Engineer: The target is a DUF1858 domain-containing protein from Bacillota: MAKLLDLNLTILELTTTYPELVSVLKDLGFEKITDPRIIQTAGRIMTIPKGCRIRKISMETVKQTCIDHGFTIIEEG

The starting antibody Fv, with its heavy chain (HC) and light chain (LC) each numbered sequentially, is: VH: EVQLQESGPGLVKPSQSLSLTCTVTGYSITSRSLWNWLRQLPGNKLEWMGYINYDGDINYNPSLKRRISITRDTSKNQFFLQLNSVTTEDTATYYCARRDLSDHSHMDYWGQGTSVTVSS VL: DIQMTQTTSSLSASLGDRVTISCRASQDISGVLNWYQQKPDGTVKLLIYYSNNLQSGVPSRFSGSGSGTDYSLTISNLDQDDIATYFCQQATKRPSTFGGGTKLEIK

Folding the sequences together gives this model.
């Protein structure tokens, strides 16, 4: 099965399905993502695009890094 | 059962705005889904126009971004399309559609479609 | 934008036949390809999502296959209810885009 990174899902949902994504996102600038309490609270409403906008992280860099780690990006719409 | 139904004027004059309503029954628009507008132009040309999601975030097709607005009224379980400055090239059948985020499927429920003609 | 091409615009077949409808993407879409059925009255249903997953409630005589840029929908044991236009859609890159459709007629 391909690893499907649907950008409309929350960070909690994605990191629950793909625990390895935690370290990938931390290295991209999502610094608090390693705290389980942050994931279980803010991560229930935060998406990768929202997080990128708030933290001024390049969405294109995040997509490419995730592709390099074997994810297939899904953008609804 | 989830049902979507488009409504609005079937005829709009050029340079005016097209306004449509999608009424959703059997499912709350604040539940985890994306609420899409699409249109089918002459020649079977299906085009994704944009969506509003369950928490109110919006994404538009860049080709329409300067003319399109999608809004909602959660108390009526409705979401809306406004397309400004229409021309005859906006003549199409307009659809609303749900994508449920709780599974991997895509647009699983569509409205019946409503025909809109842009003509003087 | 990713262009989706269905080179066959219409298809005629007999009841009980097996038909295959093709769809090509202008770049690799990694299997993120959906198939929809549009009936003559304009109603639309999802048939297949992510290349080969059958939507709940869709008969198993519908199946999807393909990878990369080339995808197909197969309909086995054609039934009168299968008279429709079939559209492919890629959902990997925004904006999502559709093929031009393939109209299926029963002779």
């Amino acid at each position: 099965m391909a690893k499907l990174l649907d950008l409309n899902l929350t960070i909690l949902e994605l990191t629950t399905t793909y625990p390895e994504l935690v370290s990938v996102l931390k290295d991209l600038g999502f610094e608090k993502i390693t705290d389980p309490r942050i994931i279980q609270t803010a991560g229930r409403i935060m998406t990768i695009p929202k997080g990128c906008r708030i933290r001024k992280i390049s969405m294109e860099t995040v997509k490419q890094t995730c592709i390099d780690h074997g994810f297939t990006i899904i953008e609804e719409g | 059962e989830v049902q979507l139904q488009e409504s609005g004027p079937g005829l709009v004059k050029p340079s005016q705005s097209l306004s449509l309503t999608c009424t959703v029954t059997g499912y709350s628009i604040t539940s985890r889904s994306l609420w899409n507008w699409l249109r089918q132009l002459p020649g079977n040309k299906l085009e994704w126009m944009g969506y509003i999601n369950y928490d109110g975030d919006i994404n538009y097709n860049p080709s329409l971004k300067r003319r399109i607005s999608i809004t909602r009224d959660t108390s009526k379980n409705q979401f809306f399309l406004q397309l400004n400055s229409v021309t005859t090239e906006d003549t199409a059948t307009y659809y609303c559609a749900r994508r449920d985020l709780s599974d991997h499927s895509h647009m699983d429920y569509w409205g019946q479609g409503t025909s809109v003609t842009v003509s003087s | 934008d990713i262009q989706m091409t269905q080179t066959t615009s219409s298809l005629s077949a007999s009841l009980g036949d097996r038909v295959t409808i093709s769809c090509r993407a202008s770049q690799d879409i990694s299997g993120v390809l959906n198939w929809y059925q549009q009936k003559p009255d304009g109603t639309v249903k999802l048939l297949i999502y992510y290349s080969n997953n059958l939507q709940s409630g869709v008969p198993s005589r519908f199946s999807g296959s393909g990878s990369g840029t080339d995808y197909s929908l197969t309909i086995s044991n054609l039934d009168q209810d299968d008279i429709a236009t079939y559209f492919c859609q890629q959902a990997t890159k925004r904006p999502s885009t559709f093929g031009g459709g393939t109209k299926l007629e029963i002779k």

Analyst: All structures and binding changes here are computed predictions, unconfirmed by measurement.

Engineer: What does HC L101Y + LC Y50E + LC K93E do?

Analyst: It is far inferior by the score, with no reliable pose. In the starting design, HC L101 rests against target N8, LC Y50 covers target L4 and I74, and LC K93 grazes target E75. Glutamates probably suit neither that hydrophobic patch nor the acidic neighbor. The start remains the parent.

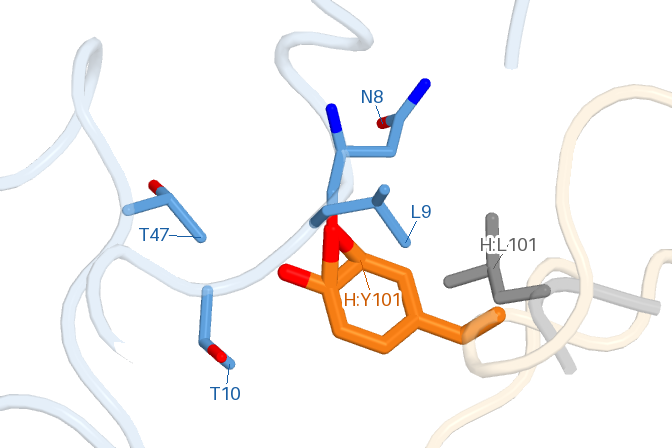
HC L101Y near target N8, L9, T10 and T47, with the old side chain gray, the new one orange and target residues blue. These views use one predicted model apiece and draw its polar contacts as dashes; the text follows the consensus of the predictions, so the two can differ.

Engineer: How about HC R99K + LC S96G?

Analyst: The pair is predicted to be neutral, so the parent stays. In CDR-H3, lysine keeps arginine's salt bridge to target E76 but loses the one to D6, which gains a hydrogen bond from HC S105. LC G96 preserves the backbone hydrogen bond with target G77, which needs no side chain.

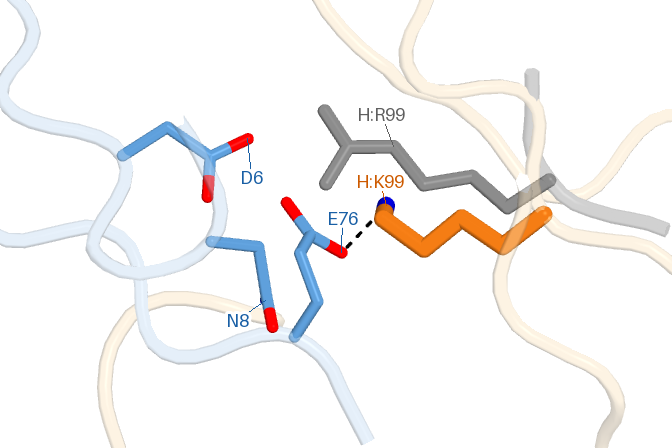
HC R99K with target D6, N8 and E76.

Engineer: And HC R32S + LC Q55H?

Analyst: The modelled interface deteriorates sharply, and no dependable pose emerges. HC R32, in CDR-H1, forms a salt bridge with E13 on a target helix, which serine cannot replace. LC Q55 has no stable contact, so the lost charge is the likelier cause.

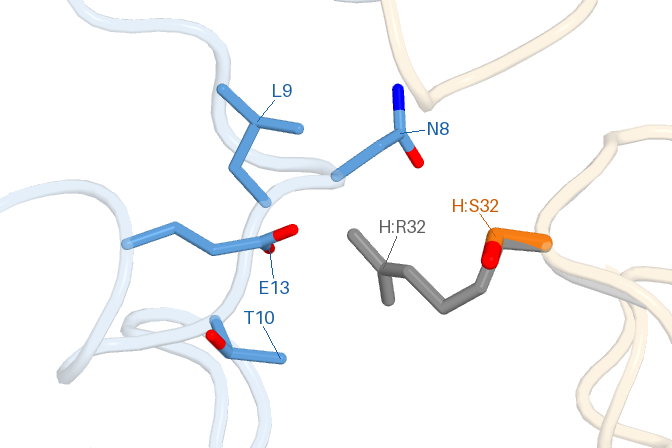
HC R32S overlaid on the parent's pose, with target N8, L9, T10 and E13.

Engineer: What happens with HC R99K + LC Y50A + LC R94Q?

Analyst: This is predicted to be strongly deleterious, and the pose is unresolved. Alanine removes the ring covering target L4 and I74, while glutamine removes a positive charge beside target E75 and E76. Since HC K99 is tolerated in an earlier variant, I suspect the LC changes.

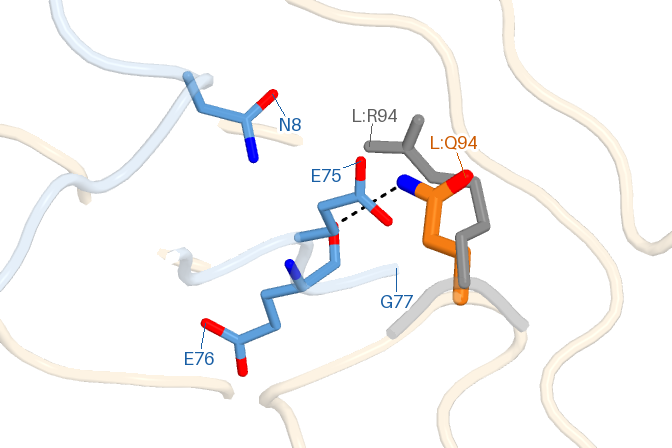
LC R94Q with target N8, E75, E76 and G77.

Engineer: Next is HC Y51V + LC T92L.

Analyst: That variant is superior by the score and becomes the parent. In CDR-L3, leucine trades threonine's hydrogen bond to the target I73 backbone for packing against I74, keeping the backbone pairing with E75. HC V51 gives up tyrosine's contacts with target N8 and E76. The new hydrophobic contact may outweigh those losses, but neither change is isolated.

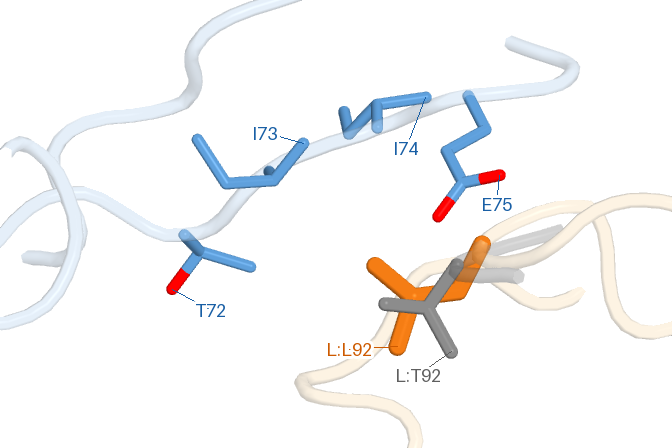
LC T92L with target T72, I73, I74 and E75.

Engineer: What of HC R32Y + LC S96D?

Analyst: It falls far below the new parent by the score and lacks a trustworthy pose. Tyrosine cannot form the salt bridge to target E13, and aspartate brings negative charge to where LC S96 lies against target E76. Either could be responsible.

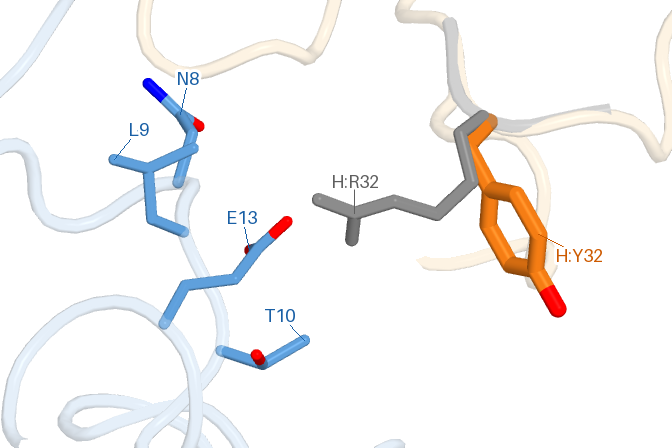
HC R32Y overlaid on the parent's pose, with target N8, L9, T10 and E13.

Engineer: How does HC D55Y + HC R99V fare?

Analyst: The prediction is strongly deleterious, with the binder's placement uncertain. In the parent, HC D55 in CDR-H2 pairs with target K50, while HC R99 pairs with target D6 and hydrogen-bonds to the E76 backbone. Both replacements are uncharged, which probably removes anchors.

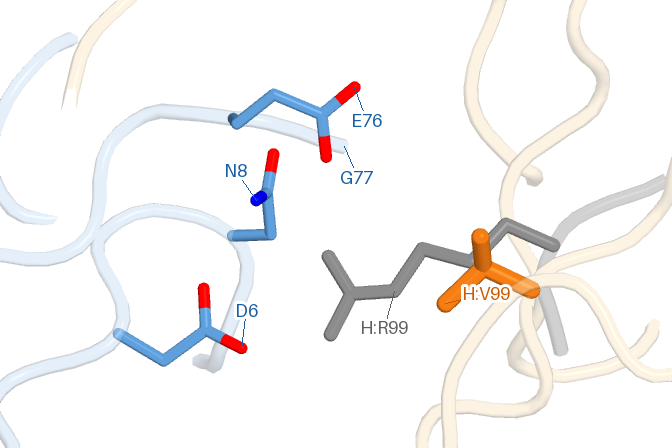
HC R99V with target D6, N8, E76 and G77.

Engineer: And HC L34S + HC R99H?

Analyst: The modelled interface deteriorates greatly, leaving no convincing pose. Serine offers less surface than HC L34 for packing against target N8. Histidine is shorter than arginine and mostly uncharged, so it is probably a poor partner for target D6.

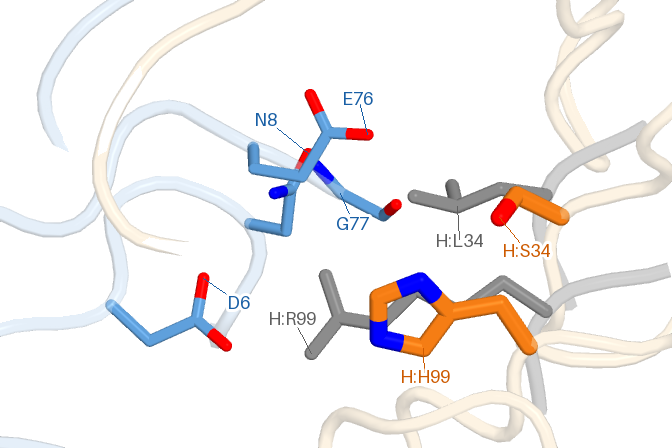
HC R99H and HC L34S with target D6, N8, E76 and G77.

Engineer: What about HC R32W + LC S30N?

Analyst: By the score it is far inferior, and its pose is unreliable. LC S30 only brushes target T72, so the more plausible cause is tryptophan, which brings bulk but no charge to target E13.

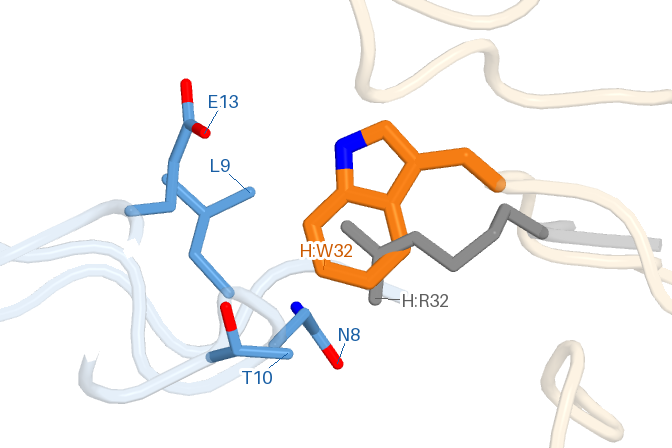
HC R32W with target N8, L9, T10 and E13.

Engineer: What comes of HC L34H + HC D55S?

Analyst: It is predicted to be deleterious, though less severely. Histidine still packs against target N8, as leucine does, but serine reduces the salt bridge with target K50 to a glancing contact. That loss may explain the decline, despite new packing between LC A91 and target G77.

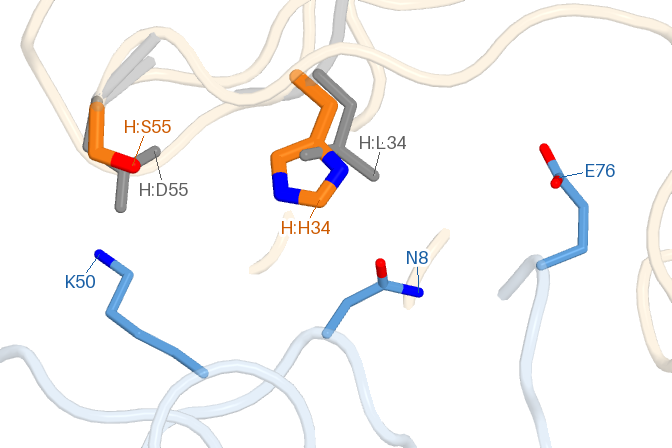
HC L34H and HC D55S with target N8, K50 and E76.

Engineer: How does HC R32I + LC S30R compare?

Analyst: The modelled interface deteriorates markedly. LC R30 now packs against target T72, but HC I32 makes no lasting contact, and LC L92 loses its packing on target I74. The missing bridge to target E13 is a plausible cause, although every change at HC 32 comes with a second change.

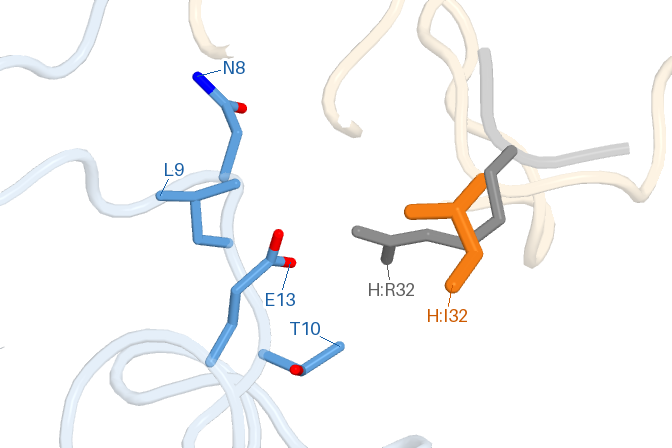
HC R32I with target N8, L9, T10 and E13.

Engineer: And HC R99K + LC L92H?

Analyst: This pair is predicted to be beneficial and is carried forward as the parent. Lysine bridges both target D6 and E76, where the previous parent's arginine bridges only D6. Histidine gives up leucine's contacts with target I74 and E75, instead packing against I73 and hydrogen-bonding to its backbone. LC Q89 also gains a hydrogen bond to target E76. Either change, or both, may be responsible.

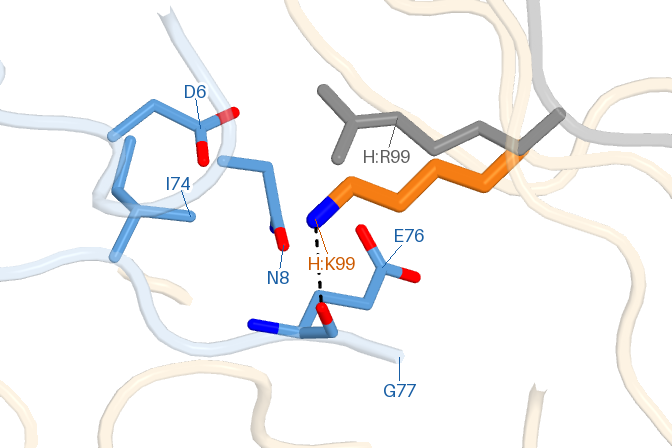
HC R99K with target D6, N8, I74, E76 and G77.

Engineer: What does LC Y50M + LC R94D give?

Analyst: A far inferior result by the score. Methionine still covers target L4 and I74, and aspartate keeps arginine's backbone hydrogen bond to target E75. However, it places a negative charge beside that glutamate, so repulsion is the likelier explanation.

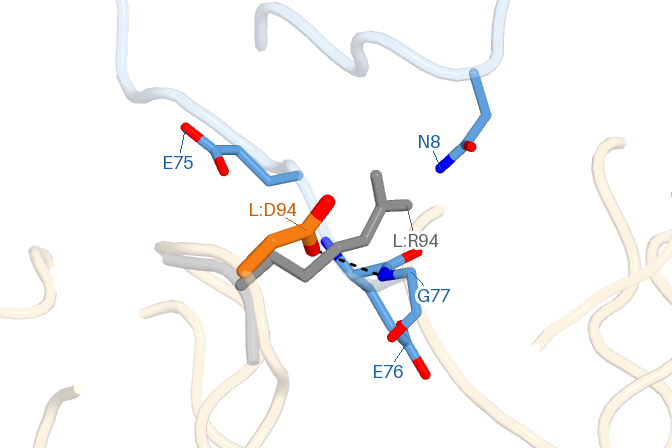
LC R94D with target N8, E75, E76 and G77.

Engineer: Consider HC K99R + HC H104L + LC H92L.

Analyst: Together they are predicted to be strongly deleterious. The two reversions lose the salt bridge to target E76 and the contacts with I73. LC L92 regains target I74, but LC Y50 slips off it. HC 104 has no persistent contact as either residue, so contacts do not explain its part.

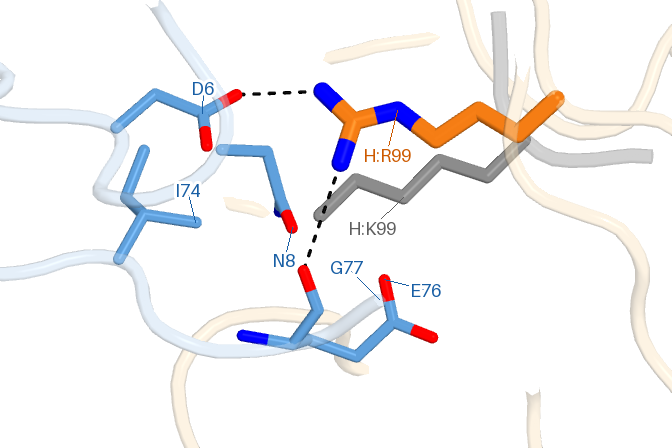
HC K99R with target D6, N8, I74, E76 and G77.

Engineer: How about HC L101S + LC Y50W?

Analyst: The modelled interface deteriorates steeply, with no credible pose. Serine likely sacrifices leucine's packing against target N8 and L9, and tryptophan may fit poorly where tyrosine lies on target L4 and I74. Their effects cannot be separated.

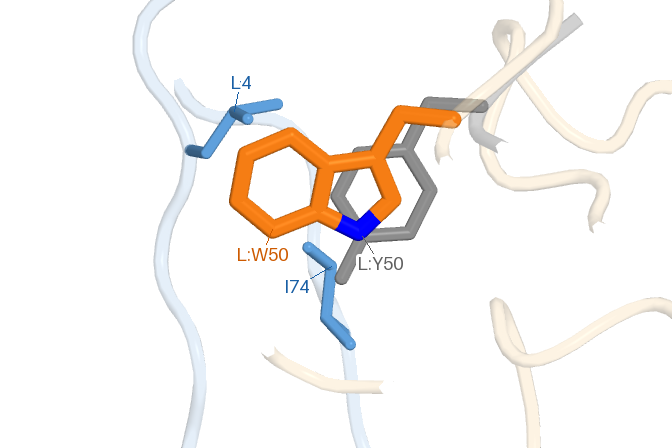
LC Y50W with target L4 and I74.

Engineer: And HC K99R + HC S102L + LC K93R?

Analyst: The modelled interface improves, and all three changes are kept. LC R93 forms a salt bridge with E60 on a target helix, whereas lysine merely skims target E75. HC R99 retains the bridges to target D6 and E76, and LC Y50 gains a hydrogen bond to E76. HC 102 has no stable contact before or after. The new bridge is a plausible contributor, but it is not isolated.

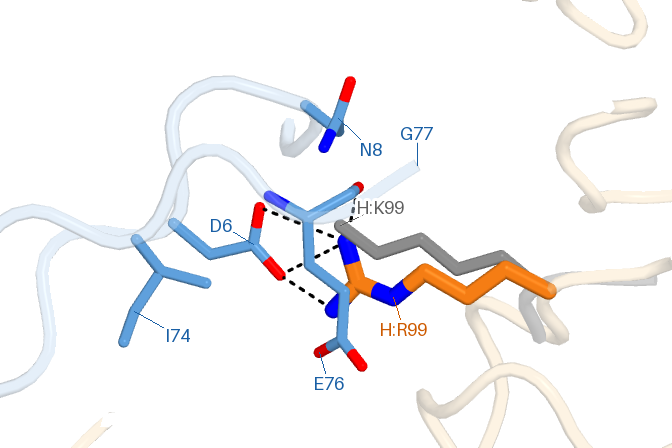
HC K99R with target D6, N8, I74, E76 and G77.

Engineer: Which design is best overall?

Analyst: That last variant, which carries HC Y51V + HC S102L + LC T92H + LC K93R relative to the start. It is far superior to the start by the score, and its interface is confidently predicted.

Its sequence is: VH: EVQLQESGPGLVKPSQSLSLTCTVTGYSITSRSLWNWLRQLPGNKLEWMGVINYDGDINYNPSLKRRISITRDTSKNQFFLQLNSVTTEDTATYYCARRDLLDHSHMDYWGQGTSVTVSS VL: DIQMTQTTSSLSASLGDRVTISCRASQDISGVLNWYQQKPDGTVKLLIYYSNNLQSGVPSRFSGSGSGTDYSLTISNLDQDDIATYFCQQAHRRPSTFGGGTKLEIK

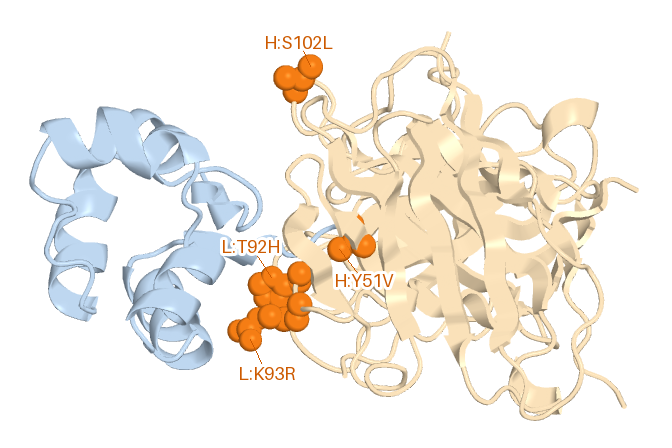
The whole final complex, with the target pale blue, the binder pale orange and side chains that differ from the start as orange spheres.

Engineer: So what does this target want from a binder?

Analyst: The predictions favor matched charges around a small hydrophobic patch. On the positive side, that means arginine at HC 32 for target E13, arginine or lysine at HC 99 for D6 and E76, and arginines at LC 93 for E60 and LC 94 beside E75. Aspartates at HC 55 and HC 57 complement target K50 and R53.

For packing, they favor tyrosine at LC 50 over target L4 and I74, leucines at HC 34 and HC 101 against N8, and histidine at LC 92, which both packs and hydrogen-bonds at I73.

They disfavor removing the charges at HC 32, 55 or 99, putting acids in CDR-L3 near target E75 and E76, and replacing LC Y50 or HC L101. Because every variant combines changes, these preferences remain inferences.